The surface covered by the binder was a patch of β-strands on an SH3b domain-containing protein from Orenia metallireducens, where hydrophobic and polar side chains lay beside exposed backbone. All structures and binding effects described here were computed, and none was measured.

Target sequence: MLTLTAWAKQLFFIKVNQEKLRIEPNGRAIATLPKNTQVEIIGSTDKWIKVKVEGWISKESISNDLPDDKDEKIISPGFVYRAIKLRGNNGRINISGKLTNQTGKDYQLTTFIIRLYNNSGSPIGTSYIHINNFANNQTKPFNVTTAGYLSQVDDYSIEFEGGI

Starting minibinder sequence: MKEGKKGTFYAELLDGSKVKLDVSSDKNSINVTLNVNGEIYHAELKYSNGELKFTADTDNPELYSAGWKAIVKLLEQ

Predicted complex (target, then binder):
Amino acid sequence: MLTLTAWAKQLFFIKVNQEKLRIEPNGRAIATLPKNTQVEIIGSTDKWIKVKVEGWISKESISNDLPDDKDEKIISPGFVYRAIKLRGNNGRINISGKLTNQTGKDYQLTTFIIRLYNNSGSPIGTSYIHINNFANNQTKPFNVTTAGYLSQVDDYSIEFEGGI
Amino acid sequence: MKEGKKGTFYAELLDGSKVKLDVSSDKNSINVTLNVNGEIYHAELKYSNGELKFTADTDNPELYSAGWKAIVKLLEQ
Repeated sequence: MLTLTAWAKQLFFIKVNQEKLRIEPNGRAIATLPKNTQVEIIGSTDKWIKVKVEGWISKESISNDLPDDKDEKIISPGFVYRAIKLRGNNGRINISGKLTNQTGKDYQLTTFIIRLYNNSGSPIGTSYIHINNFANNQTKPFNVTTAGYLSQVDDYSIEFEGGI
Repeated sequence: MKEGKKGTFYAELLDGSKVKLDVSSDKNSINVTLNVNGEIYHAELKYSNGELKFTADTDNPELYSAGWKAIVKLLEQ
């Protein structure tokens, strides 16, 4: 005998002015949710909740083709990276891509850290990106190298380390 | 860069070690001395050839990042 049970959808609301929606717990922000945005909880950990947000966007904002910036990722406080390529050669990993400054601020020098991770989530490489004269709305390429073997890389992260 | 700024900052490494960071600013450079249990490292932000360049005499990422962040903190004062 099977018992069918319907669970009531429990709705919650963002209580702070701007809460970051992240790709994973304590991870890179992918959107900012204003206060009172309705969310549905679909999972949880000790310190994080996974949510779903329902809404409408302009038809002009989407495409059925993958855009040139299909790997586009957002870094707090408003940097965006895309077109990331990793290439292995002789015990070195070359990492190239593009960064866009959307912070509203011009910087004389910005520093970003790239970390590479294996399939166990352990860090296996670190490199730095330095961008001089990074004006608001500029896009600049980067090309950096770290020791390691590309076959061991499962994932990477890029974070902002500060700017002047 | 503003000449004459100084600051002392502290950081903690993942292994619990404390880092003392003494930062000073000159016209064309900012220098950081990092002291970790008596071991001394140096980092420098220098204006040269129309660009700012940050360097350190260590390849330890925690110390490299701490040195850079200390410079950012000094300039935010």

The binder initially met this patch with its fifth strand and its helix. On the strand, L52 made a backbone hydrogen bond to target N132. On the helix, W68 lay against target L109, T111, E161 and G162. Each candidate was built on, and compared with, the incumbent, the best design so far. Mutated positions always belong to the binder, and the residues they touch to the target.

The first candidate changed Y to R at position 47, E to L at 51 and E to N at 76. Of these, only E51 had a steady contact, with N132. The model marked it as probably a better binder, and it became the incumbent. R47 hydrogen-bonded to Q108, L51 still rested on N132, and N76 grazed G163. The new bond or the removal of negative charge may have helped, but no mutation was tested alone.

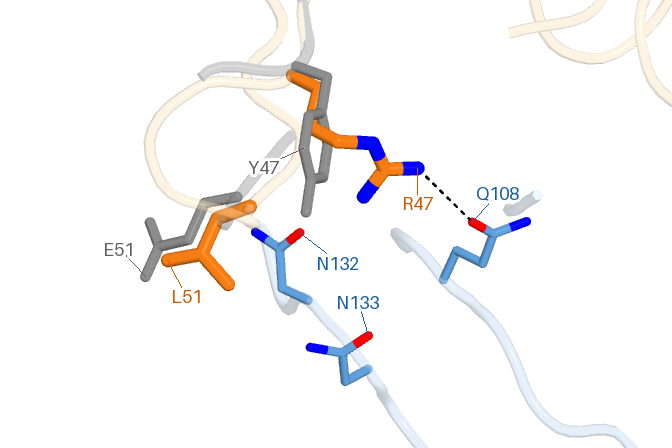
E to L at 51 and Y to R at 47 near Q108, N132 and N133, with the old binder overlaid on the new pose, old side chains gray, new ones orange and target residues blue. Dashes in these pictures mark polar contacts in a single prediction; only those that persist from model to model count as bonds in the text.

Next came F to P at position 54, where the phenylalanine lay against H130. This was predicted to make the binder far inferior to the incumbent. Proline still touched H130, but W68 lost its contact with I164 and its bond to the E161 backbone, and K69 lost its salt bridge to E161. Proline lacks a backbone NH and fits strands poorly, so a local distortion may have spread to the helix.

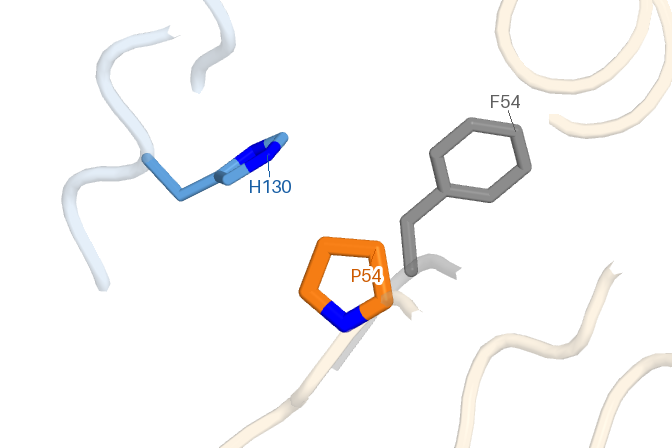
F to P at 54, beside target H130.

Another candidate combined F to Q at position 54, W to N at 68 and V to N at 72. F54 had touched H130, V72 had touched G162, and W68 had spanned L109 to I164 while hydrogen-bonding to T111 and target backbone. Set against the incumbent, it was computed to bind far worse. No reliable pose emerged, plausibly because smaller or more polar amides could not replace so much hydrophobic surface.

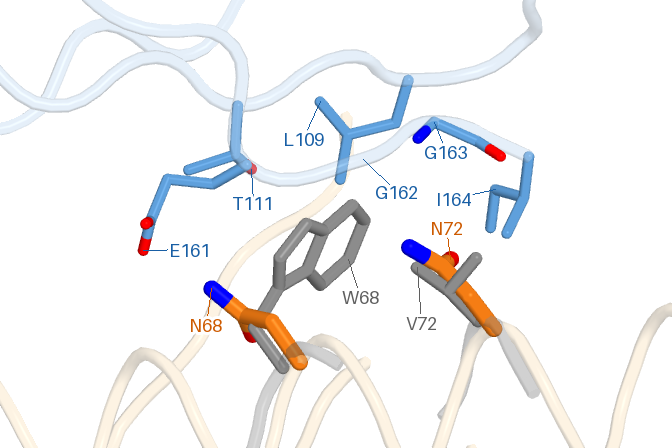
W to N at 68 and V to N at 72, overlaid on the earlier pose near L109, T111, G162 and I164.

F to Y at position 54 was then tried with P to L at 61 and S to M at 65. F54 had contacted H130, P61 had touched T126 and bonded through its backbone to Y128, and S65 had hydrogen-bonded to Y128 and E161. The binder was now expected to bind less readily. Y54 found no steady partner, L61 and M65 offered only packing, and W68 lost its bond to G162. Extra bulk apparently did not repay the missing hydrogen bonds.

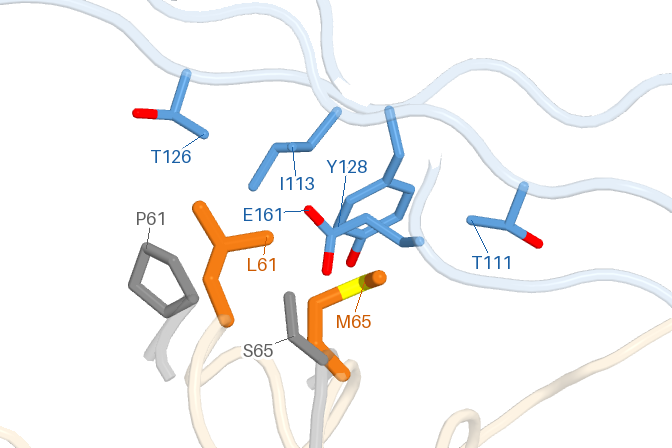
S to M at 65 and P to L at 61, near T126, Y128 and E161.

The following mutations were P to T at position 61, Y to D at 64 and K to Q at 69. P61 and Y64 had met Y128, Y64 had also bonded to H130, and K69 had paired with E161. The predicted change in binding was a large decrease. The complex could not be modelled with confidence, perhaps because aromatic packing and a charge pair disappeared together.

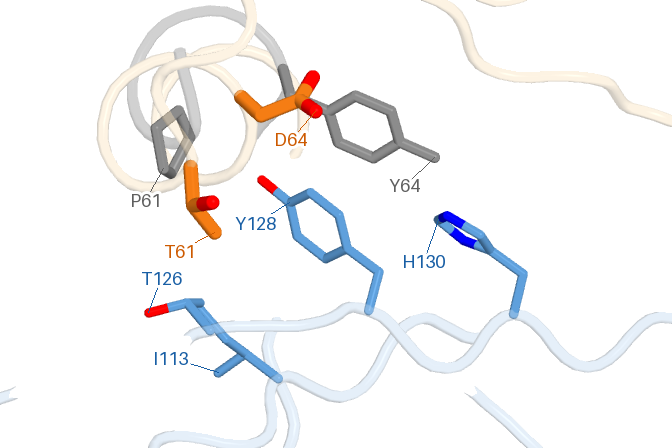
P to T at 61 and Y to D at 64, near T126, Y128 and H130.

R to H at position 47, L to F at 51 and K to L at 69 replaced the partners of Q108, N132 and E161, respectively. The prediction was of a much poorer binder, again without a dependable pose. Like the previous candidate, it had lost the positive charge facing E161, a suggestive but unproven cause.

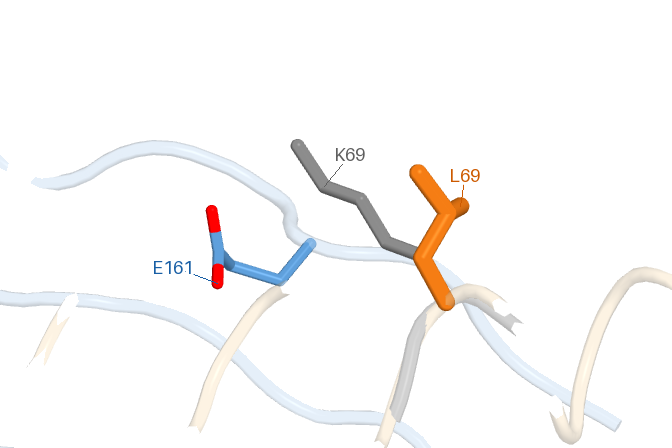
K to L at 69, overlaid on the earlier pose beside E161.

L to F at position 74 altered a helix residue with no steady target contact. In the model, this left binding on par with the incumbent, which stayed. Phenylalanine did not engage the target either, which likely explains the indifference.

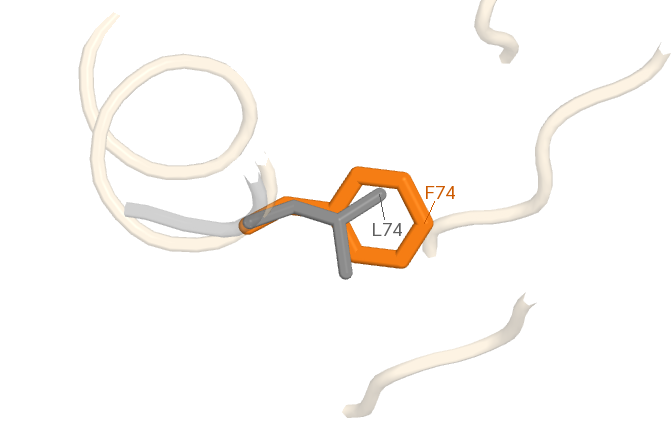
L to F at 74, with no target residue close enough to draw.

The next candidate carried L to S at position 52, K to Y at 53 and K to R at 69. L52 had nestled against Q108, L109 and I164, K53 had no steady partner, and K69 formed the salt bridge. Its computed binding proved superior, and it became the incumbent.

The pose shifted. S52 hydrogen-bonded to Q108 and, through its backbone, to both N132 and N133. Y53 brushed N132, and R69 lay across T111, Y128 and E161. Elsewhere, L45 reached L109, L51 moved to N133, S65 bonded to H130, and P61 let go. A small polar residue may have let the strand settle closer, although the credit belongs to the set.

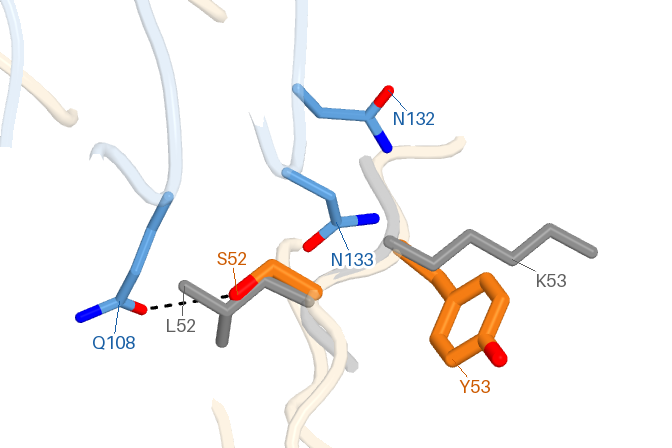
L to S at 52 and K to Y at 53 near Q108, N132 and N133, with the old binder overlaid on the new pose.

L to I at position 45, Y to K at 64 and V to L at 72 followed. L45 had touched L109, Y64 had only skimmed H130, and V72 had sat on L109, G162 and G163. This binder was expected to engage the target far less readily. I45 kept L109, K64 had no steady contact, and L72 spread to T110 and I164. I71 lost L109, while R69 left T111 and E161. The longer leucine may have pushed the helix out of place.

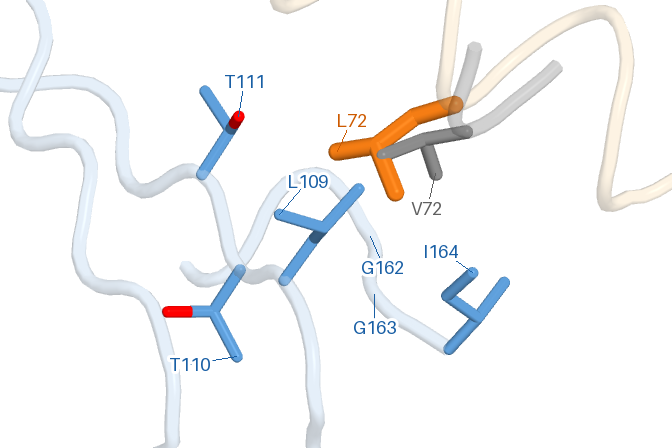
V to L at 72, near L109, T110, G163 and I164.

L to V at position 75 shortened a side chain that rested on I164. Predicted binding increased, and the mutation was carried forward. Valine touched the same residue, so the contacts do not explain the gain.

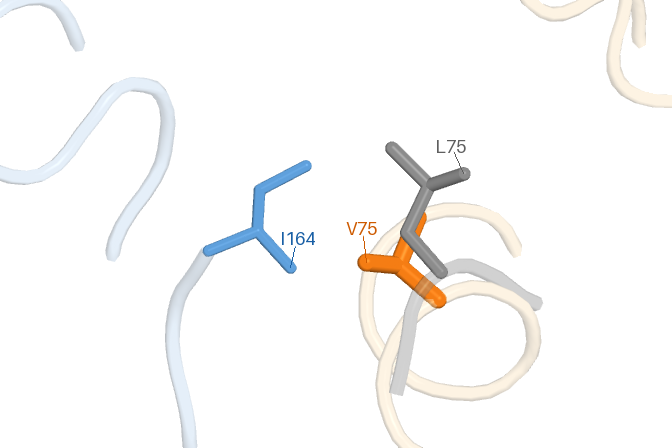
L to V at 75, beside target I164.

Then came L to K at position 14, E to S at 44 and W to M at 68. The first two had no steady contacts, whereas W68 now covered L109, H130, I131 and N132 and hydrogen-bonded to T111 and the T110 backbone. The model rated this as probably a worse binder. K14 bonded to T146 and S44 remained unengaged, but M68 kept only L109 and H130, and S52 lost its bond to N132. Methionine has neither tryptophan's broad ring nor its NH donor, a likely handicap.

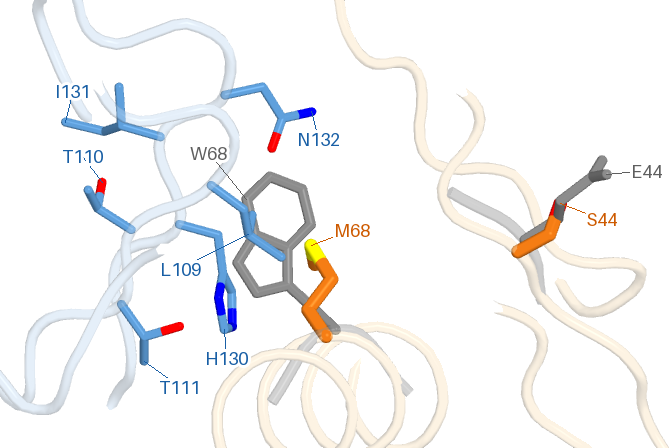
W to M at 68 and E to S at 44, with target L109, T110, T111 and H130.

W to M at position 68 was also combined with N to H at 31 and A to I at 66, two positions without steady contacts. These mutations were predicted to leave the binder inferior. H31 and I66 found no partners, and the same losses recurred at M68 and S52, strengthening the inference that tryptophan mattered.

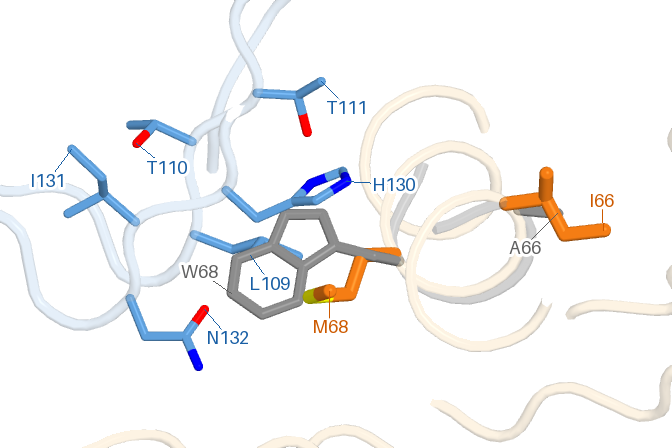
W to M at 68 and A to I at 66, with target L109, T110, T111 and H130.

F to P at position 54 was tried in the shifted pose, where F54 had no steady target contact. Against the incumbent, its modelled binding was far weaker. P54 touched N132, but L45 left L109 and W68 lost its bonds to T110 and T111. This again suggested a structural role for position 54.

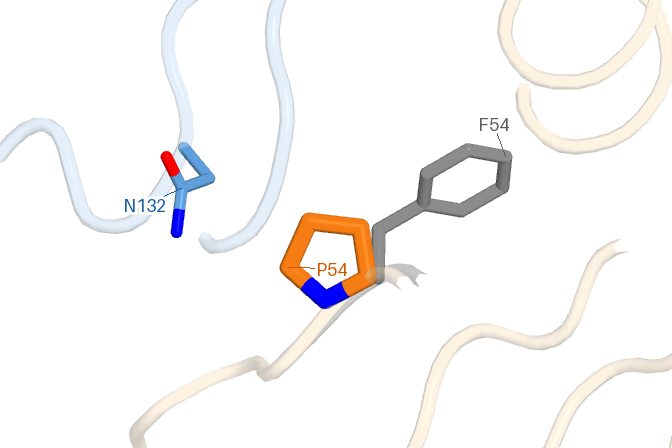
F to P at 54, beside target N132.

Another candidate joined L to K at position 14 and S to K at 48 with F to P at 54, none of which had steadily touched the target. It was expected to bind less readily. K14 grazed T126, T146 and A147, K48 stayed free, P54 met N132, and S52 rearranged its hydrogen bonds. The lysines may have softened proline's cost without cancelling it.

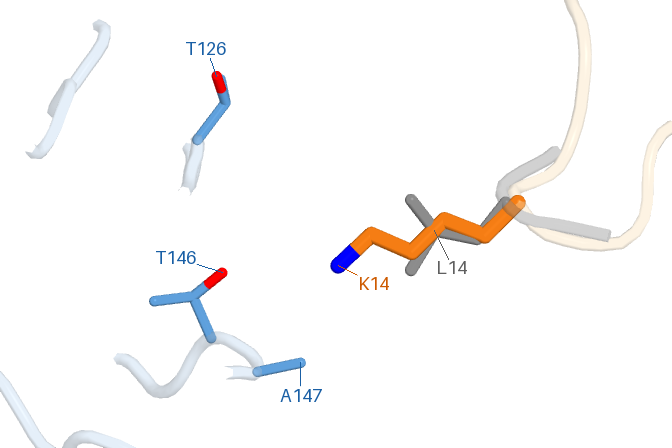
L to K at 14, near T126, T146 and A147.

I to L at position 71 changed a residue seated against L109. The computed effect on binding was a decrease. Leucine only brushed L109 and I164, suggesting that isoleucine's branching fitted this spot better.

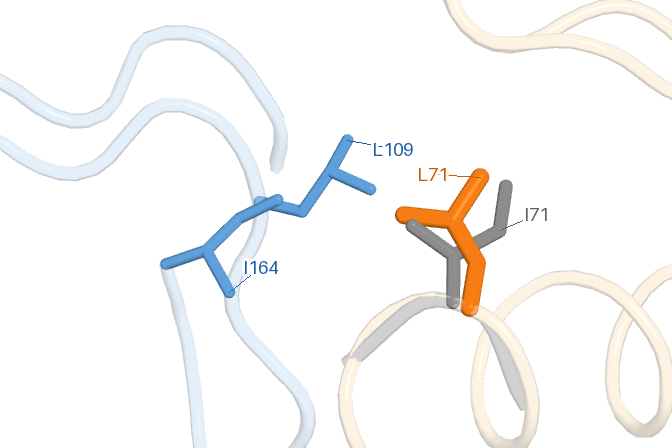
I to L at 71, near L109 and I164.

The best design overall was the candidate that introduced V75, on top of R47, L51, S52, Y53, R69 and N76. It had a confidently modelled interface and was predicted to bind far better than the start.

Final sequence: MKEGKKGTFYAELLDGSKVKLDVSSDKNSINVTLNVNGEIYHAELKRSNGLSYFTADTDNPELYSAGWRAIVKLVNQ

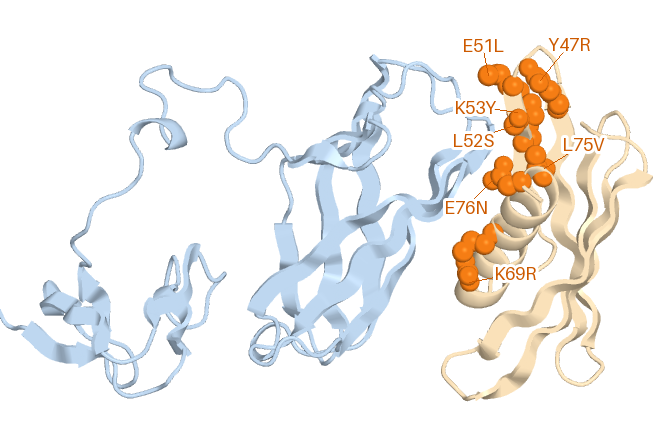
The final complex, with the target pale blue, the binder pale orange and side chains that differ from the start as orange spheres.

For this target, the predictions favor a tryptophan at binder position 68, covering target L109 and H130 while bonding to T110 and T111. They favor aliphatic residues around it: L45 and I71 on target L109, a compact V72 over G162 and G163, and V75 on I164. The favored polar partners are a small S52 for Q108, N132 and N133, S65 for H130, N76 for the G163 backbone, and a long, positive side chain at 69 near E161, though these were never tested singly. The predictions argue against proline at 54 and leucine at 71 and, less directly, against shrinking 68, enlarging 72 or neutralizing 69.